# Nanobody mutations at a glycine-rich face of a GIN domain

A leucine set between two glycines is the most distinctive residue of this site on the GIN domain-containing protein from Acinetobacter junii. Two valines on neighbouring strands are likewise flanked by glycines, and several lysines and an aspartate lie nearby.

Target sequence: GYYLSMILFCMLAAGNINLSGRIKNVDAKLSGTGTINLKNLICDIATLKLSGVGTIKSHVIESVTAKVSGVGDIKIYGNPIERNVSKSGLGKIKFK

Starting nanobody (VHH) sequence: QVQLVESGGSLVQPGGSLRLSCAASGRTDGIDGMGWFRQAPGKEREFVAAIRWSDGKTNYADSAKGRFTLSRDNTKNTVYLQMNSLKPDDTAVYYCAAKVLRPGYDDDDYDVYWGQGTQVTVSS

A model of the two together, with the target as the first chain:
Amino acid sequence: GYYLSMILFCMLAAGNINLSGRIKNVDAKLSGTGTINLKNLICDIATLKLSGVGTIKSHVIESVTAKVSGVGDIKIYGNPIERNVSKSGLGKIKFK
Amino acid sequence: QVQLVESGGSLVQPGGSLRLSCAASGRTDGIDGMGWFRQAPGKEREFVAAIRWSDGKTNYADSAKGRFTLSRDNTKNTVYLQMNSLKPDDTAVYYCAAKVLRPGYDDDDYDVYWGQGTQVTVSS
Repeated sequence: GYYLSMILFCMLAAGNINLSGRIKNVDAKLSGTGTINLKNLICDIATLKLSGVGTIKSHVIESVTAKVSGVGDIKIYGNPIERNVSKSGLGKIKFK
Repeated sequence: QVQLVESGGSLVQPGGSLRLSCAASGRTDGIDGMGWFRQAPGKEREFVAAIRWSDGKTNYADSAKGRFTLSRDNTKNTVYLQMNSLKPDDTAVYYCAAKVLRPGYDDDDYDVYWGQGTQVTVSS
């Protein structure tokens, strides 16, 4: 298959985001309260930052960088080969 | 059920200090960590500081580093936030939070409990 060579920038202050499809790069930041649900958006490379309250879900197949410094969880699907994780808060980073 | 009670919020001058405390009661045997968040009028609640129960490691938001110190009382489920060199931008309601693991074998199952908040006002 083929897809656009694009970076999705997803920044959430309140509420919920739910996206699906196929993309190369995702940069997702949750700084408020809510959910960023990208489980059905398959990407090659993701950067995920949770500094607020809630959940980030992402489907990543090559490389993920994830940081939690707030409360809640980052859940990573797709069994990415390269994993760079950092936790500084009350949350967890889980590979599903 | 876990109840959290904050205290210590007050009016102080810029450059002043305050010590906030948060005591947890109820079913506290599942506490995995406690921390502080704050919310200024018209803004989102933001992380300030937290301590992990398992190893006692603390972490701070950039806005708190060097000025705030989080500690705990090992004989009680109580945490303290020492706030020094306070600035008007620190004005907010400060909320205590506790991450509490549910009984069972799945450490993904937890609840977050919040206190009622304590007002900190930094003004000349």

All structures and effects on binding described here are computed predictions, not laboratory measurements. Residues are numbered sequentially along each chain, not by an antibody scheme. Each mutant is compared with its parent, the best design up to that point.

## 1. R52W

In silico, R52W should greatly raise affinity for the target. The starting design has no reliably placed complex, whereas the mutant rests Trp52 of CDR2 against target Leu90, Gly91 and Lys92. A flat indole plausibly suits the open surface over a glycine, and removing arginine may also ease repulsion from Lys92. The mutant becomes the parent.

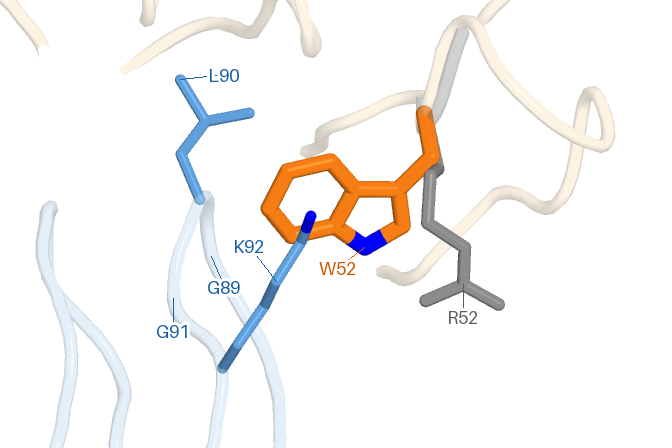
R52W near target Leu90, Gly91 and Lys92 (blue), with the old side chain gray, the new one orange and the old binder laid onto the new pose. The close-ups each come from a single predicted structure, whose polar contacts are dashed; a bond that most other predictions lack is treated as absent in the text.

## 2. V112S

For this binder, V112S is predicted to be roughly binding-neutral. Val112 in CDR3 lies against target Val53 and Val71, which serine only grazes. Binder Trp114 gains contact with Val53, perhaps making up for the lost nonpolar surface. The parent is retained.

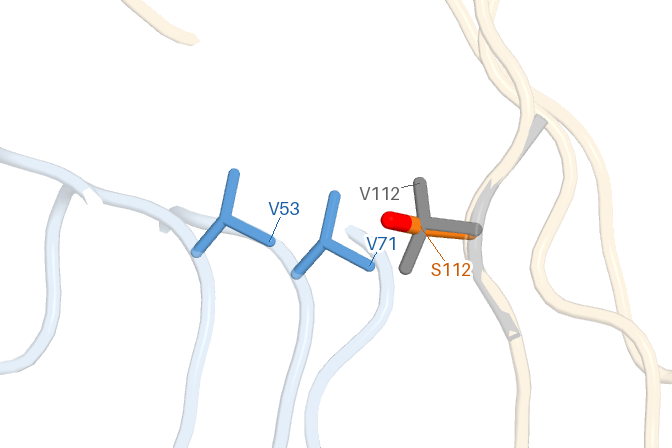
V112S beside target Val53 and Val71.

## 3. D32E/W52R

Against the target, the D32E/W52R mutant is predicted to perform far worse than the parent. In the parent, Asp32 of CDR1 forms a salt bridge with target Lys92, and Trp52 covers target Leu90 through Lys92. The mutant cannot be placed with confidence. Since glutamate preserves the charge, the return to arginine is the likelier cause. Neither mutation is kept.

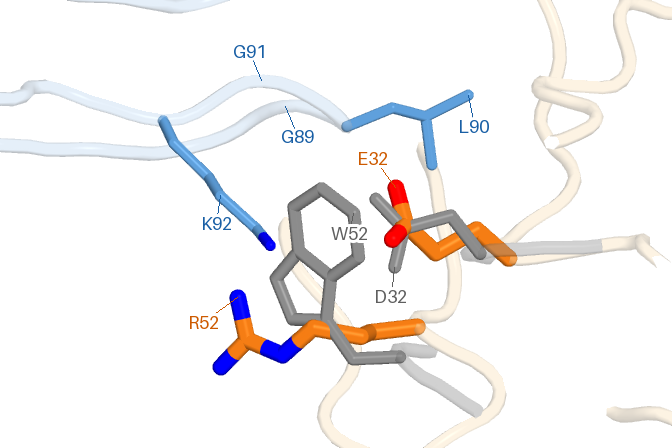
D32E/W52R with target Gly89, Leu90, Gly91 and Lys92.

## 4. Y110F/V112A

The Y110F/V112A mutant is expected to associate more readily than the parent. In CDR3, Tyr110 hydrogen-bonds to the backbone of target Gly54 and rests on Gly72. Phe110 gives up that bond but spreads across target Val53, Gly54, Val71 and Gly72, while Ala112 only brushes the two valines.

Elsewhere, binder Phe37 gains target Leu90, and binder Asp108 no longer sits close to the like-charged target Asp73. Binder Ala50 and Asn59 lose target Gly89 and Ser88, respectively. A wholly nonpolar ring may seat better on this patch, although the two mutations are not separated here. Both are carried forward.

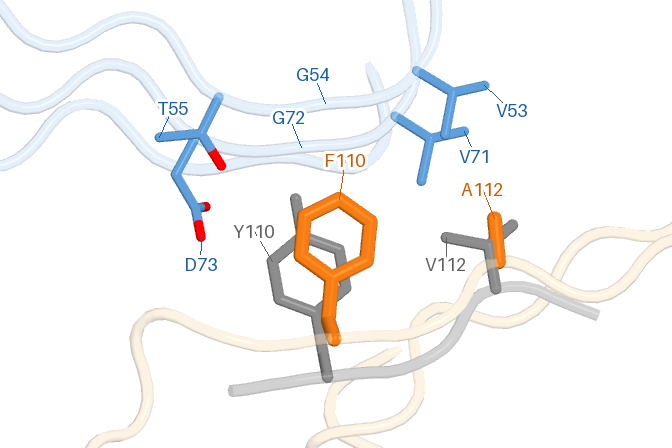
Y110F/V112A with target Val53, Gly54, Val71 and Gly72.

## 5. D107N

Modelled binding by the D107N mutant resembles that of the parent. Asp107 in CDR3 pairs with target Lys94, whereas asparagine makes no lasting contact. The salt bridge apparently adds little, as is common when water competes for both charges. Asp107 stays.

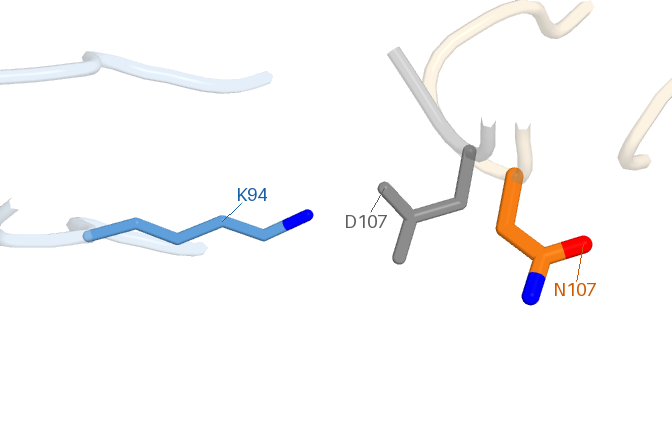
D107N beside target Lys94.

## 6. M34V/A112N

When M34V/A112N is applied, predicted binding weakens. Before and after, binder residue 34 in CDR1 only skims target Leu90, and binder residue 112 only skims target Val53 and Val71, so the direct contacts do not explain the decline. Binder Phe37 loses Leu90 while binder Asn59 regains target Ser88, which suggests an indirect change in seating. The parent stands.

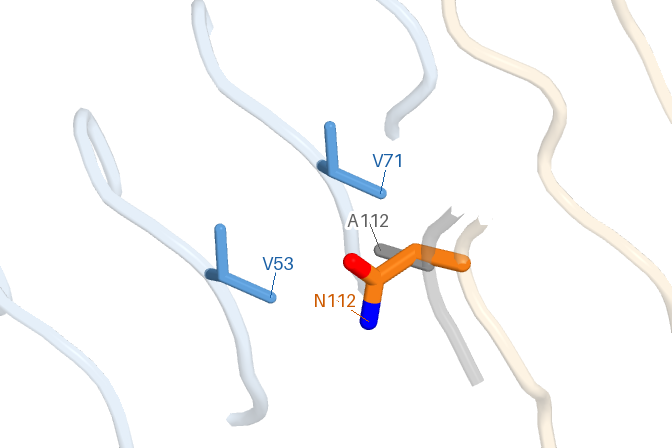
A112N beside target Val53 and Val71.

## 7. W52R/F110Y

In silico, W52R/F110Y should sharply lower affinity. Where Trp52 covers target Leu90 through Lys92, arginine scarcely reaches Leu90. Tyr110 hydrogen-bonds to the backbone of target Gly54 and Val71 but gives up packing against the valines. Binder Phe37 and Lys99 also leave Leu90, and binder Asp32 loses target Lys92. New contacts, including a salt bridge from binder Glu44 to target Lys29, evidently do not compensate. The mutant is discarded.

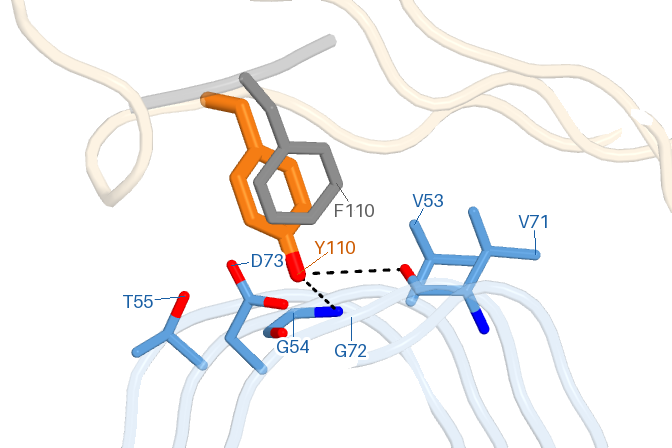
F110Y with target Val53, Gly54, Val71 and Gly72.

## 8. K99N/D108G

For this binder, K99N/D108G is predicted to hinder binding severely. In CDR3, Lys99 lies along target Val71 and Leu90 and pairs with Asp73, while binder Asp108 bridges target Lys57 and Lys75. Asn99 keeps only the Leu90 contact, and Gly108 hardly meets the target. Lost charge pairing probably explains the drop, though each mutation's share is unknown. The parent is unchanged.

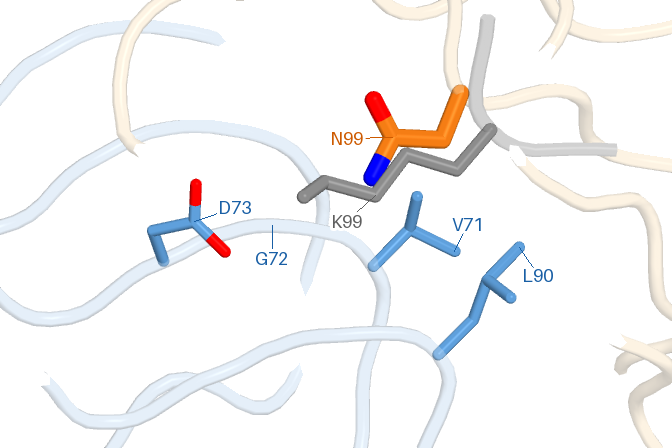
K99N with target Val71, Gly72, Asp73 and Leu90.

## 9. D32E/F110Y

The D32E/F110Y mutant is computed to perform worse than the parent. Glu32 preserves the salt bridge to target Lys92. Tyr110 again trades packing on target Val53 and Val71 for backbone hydrogen bonds, and binder Phe37 loses target Leu90. The added hydroxyl is the likelier cause, since those bonds may not repay the cost of stripping its water. Neither mutation is adopted.

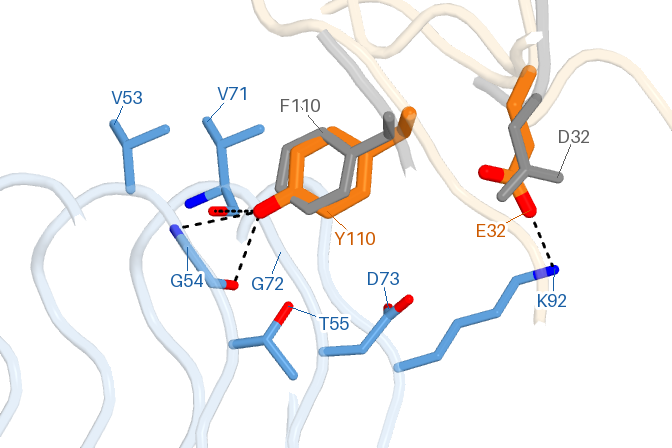
D32E/F110Y with target Val53, Gly54, Val71, Gly72 and Lys92.

## 10. G33E/K57S

The G33E/K57S mutant is predicted to associate more readily than the parent. Gly33 in CDR1 makes only marginal contact with target Leu90. Glu33 lies against that leucine, pairs with target Lys87 and hydrogen-bonds to the backbone of target Gly91. Binder Asn59 also gains Lys87, while binder Asp32, Phe37 and Trp52 lose target Lys92, Val71 and Leu90, respectively.

Binder residue 57 in CDR2 has no persistent contact in either form. The contacts thus point to Glu33, though removing a positive charge could also help against a lysine-rich face. Both mutations enter the parent.

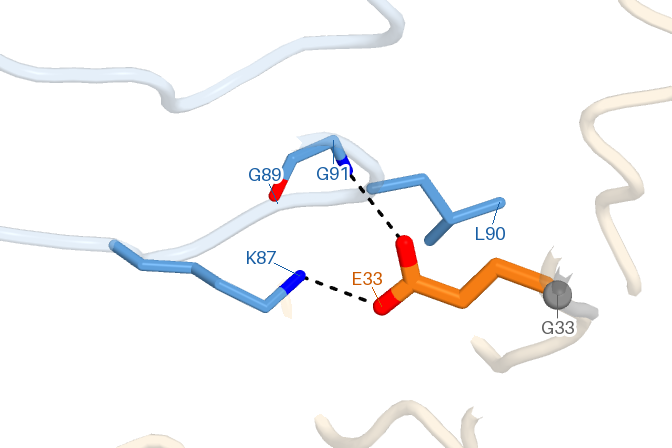
G33E with target Lys87, Gly89, Leu90 and Gly91.

## 11. E33R/D108L

Predicted binding by the E33R/D108L mutant trails far behind that of the parent. Glu33 pairs with target Lys87 in the parent, and Asp108 with target Lys57 and Lys75. With both acids gone, no dependable binding arrangement emerges. Reversing one charge and removing another probably spoils the match to these lysines. The mutant is dropped.

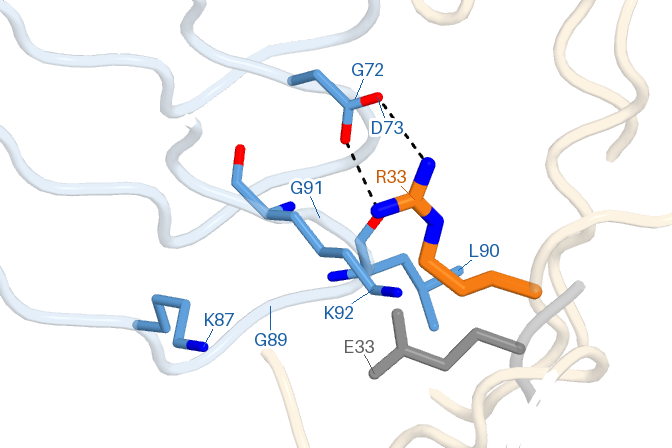
E33R with target Asp73, Lys87, Leu90, Gly91 and Lys92.

## 12. M34G/K99N

When M34G/K99N is applied, binding is expected to weaken greatly. Lys99 stretches over target Val71, Gly72 and Gly91 and pairs with Asp73, whereas the shorter, neutral asparagine makes only glancing contacts. Binder Asp108 also loses target Lys57, although binder Asp32 recovers target Lys92. Binder residue 34 remains marginal to the interface, but glycine there could loosen the nanobody's core. The parent is kept.

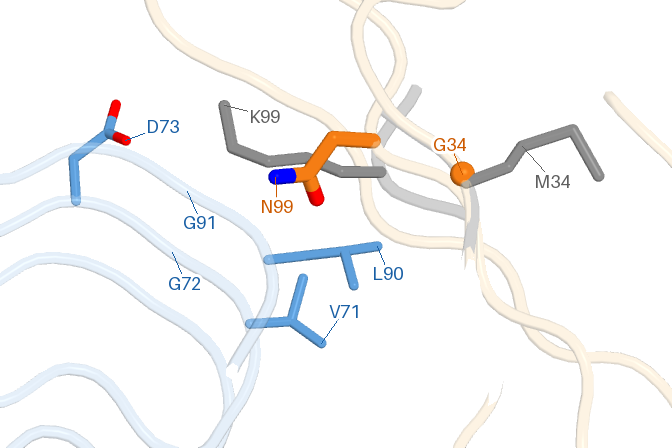
M34G/K99N with target Val71, Gly72, Asp73, Leu90 and Gly91.

## 13. E33G/W52R

In silico, E33G/W52R should lower affinity by a wide margin. Gly33 forfeits the salt bridge to target Lys87 and the hydrogen bond to Gly91. Arg52 bonds to that same backbone but lacks the tryptophan's packing on target Lys87, Gly91 and Lys92. A hydrogen bond seems a poor exchange for broad aromatic contact, especially from a cation among lysines. Neither reversion is retained.

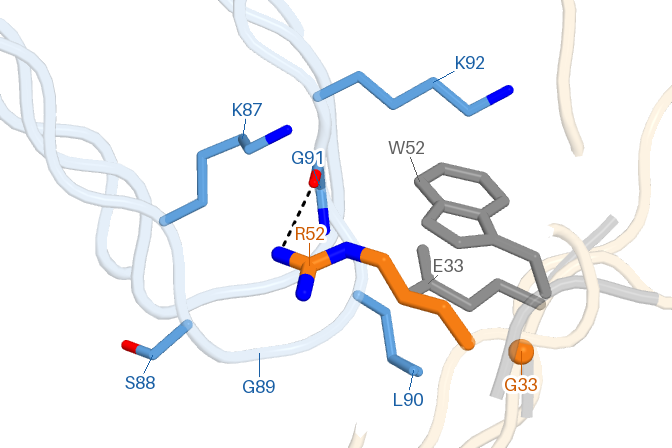
E33G/W52R with target Lys87, Leu90, Gly91 and Lys92.

## 14. M34L/N59W

For this binder, M34L/N59W is computed to be about neutral. Like asparagine, Trp59 in CDR2 leans on target Lys87, and it adds a hydrogen bond to that residue's backbone. Leu34 stays at the fringe of target Leu90, while binder Ala50 loses its contact there. The gain and loss may cancel, or both may be minor. The parent remains in place.

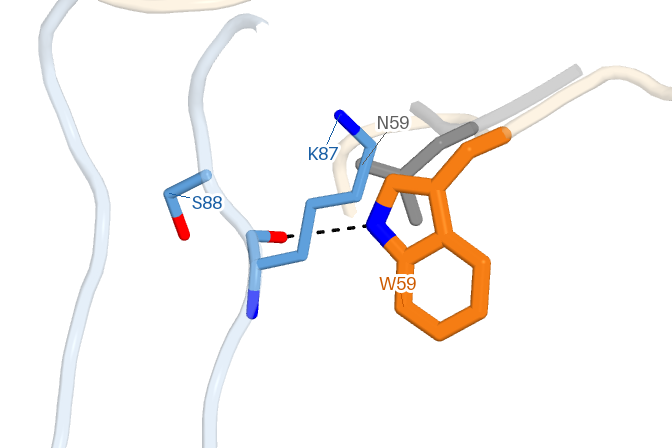
N59W beside target Lys87 and Ser88.

## 15. W52T/A97K

Against the target, the W52T/A97K mutant is predicted to perform worse than the parent. Threonine keeps none of the tryptophan's contacts with target Lys87, Gly91 and Lys92. At the base of CDR3, Lys97 is, like alanine, only faintly in touch with the target. Binder Asp32 and Glu33 gain salt bridges to Lys92, but binder Ala50 and Trp114 lose target Leu90 and Val71. The lost packing seems to outweigh the new ion pairs, and the mutant is set aside.

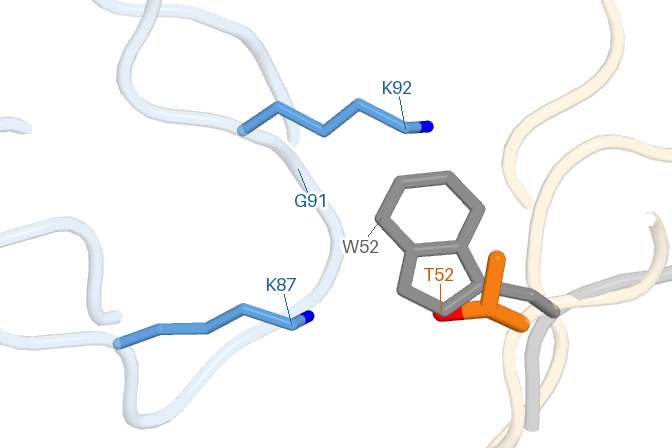
W52T with target Lys87, Gly91 and Lys92.

## 16. K99F/F110Y

The K99F/F110Y mutant is expected to associate far less readily than the parent. The binder shifts on the target, and Phe99, unable to pair with target Asp73, settles on Val53, Gly54 and Gly72. That patch overlaps the former seat of binder Phe110, and Tyr110 merely brushes target Thr35 and Thr55. Binder Asp107 also loses its salt bridges. The two rings may be competing for one surface. The parent is retained.

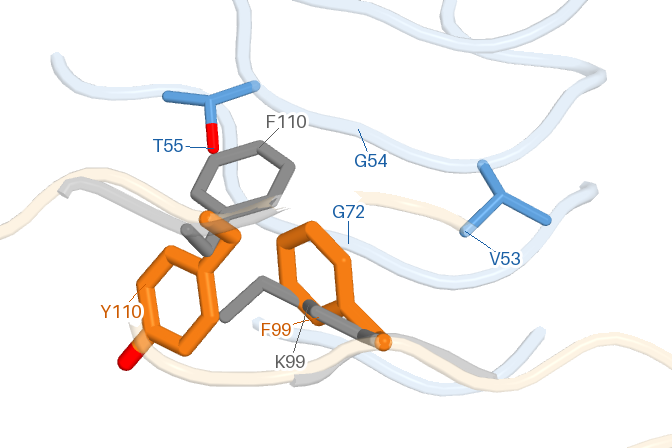
K99F/F110Y near target Val53, Gly54, Thr55 and Gly72, with the old binder laid onto the new pose.

## 17. N59D/F110N

Modelled binding by the N59D/F110N mutant falls far short of the parent's. Asp59 turns a packing contact with target Lys87 into a salt bridge. Asn110, however, leaves the ring's seat on target Gly54, Val71 and Gly72 largely unfilled, and binder Asp107 and Asp108 lose target Lys75 and Lys57, respectively. Loss of the ring probably dominates. Neither mutation is kept.

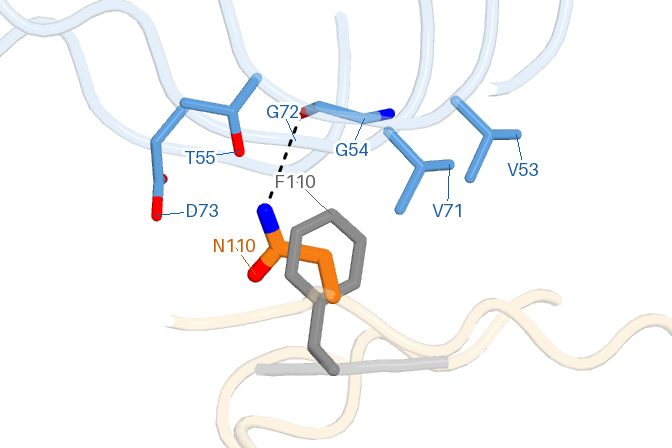
F110N with target Gly54, Val71, Gly72 and Asp73.

## 18. A98N/F110R

When A98N/F110R is applied, predicted binding weakens greatly. Binder residue 98 in CDR3 hardly engages the target in either form. Arg110 pairs with target Asp73 but abandons the phenylalanine's packing and brings its positive charge close to target Lys92 and Lys94. Binder Asp107 and Asp108 again lose salt bridges. Repulsion and lost packing plausibly outweigh the new pair, and the parent stands.

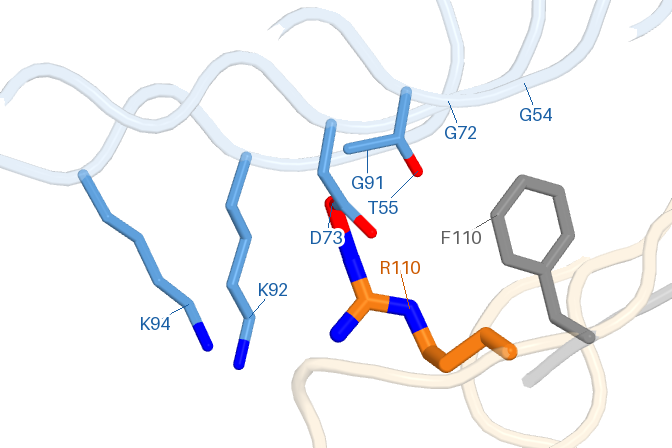
F110R with target Gly54, Gly72, Asp73, Lys92 and Lys94.

## The final design and the target's preferences

The best design overall is mutant 10, which carries G33E/R52W/K57S/Y110F/V112A relative to the start. It has a confidently modelled interface and is predicted to bind far better than the starting nanobody.

Final sequence: QVQLVESGGSLVQPGGSLRLSCAASGRTDGIDEMGWFRQAPGKEREFVAAIWWSDGSTNYADSAKGRFTLSRDNTKNTVYLQMNSLKPDDTAVYYCAAKVLRPGYDDDDFDAYWGQGTQVTVSS

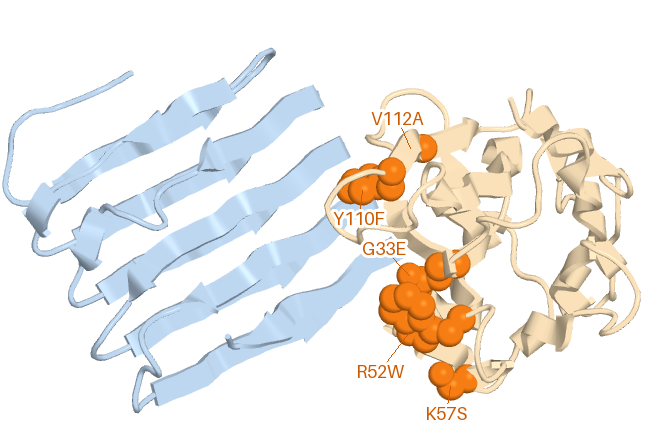
The whole final complex, with the target pale blue, the binder pale orange and the side chains that differ from the start as orange spheres.

The predictions favor aromatic rings over the target's glycines. Binder Trp52 covers target Gly91 between Lys87 and Lys92, and it is the only gain shown by a single mutation. Binder Phe110 covers target Gly54, Val71 and Gly72. Around these rings, binder Phe37 and Ala50 meet target Leu90, binder Phe47 meets target Ser88 and Gly89, and binder Ala112 and Trp114 adjoin the target's valines.

They also favor matched charges: binder Glu33 facing target Lys87, binder Asp108 facing target Lys57 and Lys75, and the long binder Lys99 reaching target Asp73. This evidence comes from paired mutations, so individual contributions are inferred. The charge at binder position 107 appears dispensable, position 112 accepts small side chains, and position 59 has room for tryptophan.

The changes to avoid in the binder, according to the predictions, are arginine or threonine at 52, tyrosine, asparagine or arginine at 110, and loss or reversal of the charges at 33, 99 and 108. In none of these mutants do added hydrogen bonds or salt bridges make up, in computed binding, for replacing Trp52 or Phe110.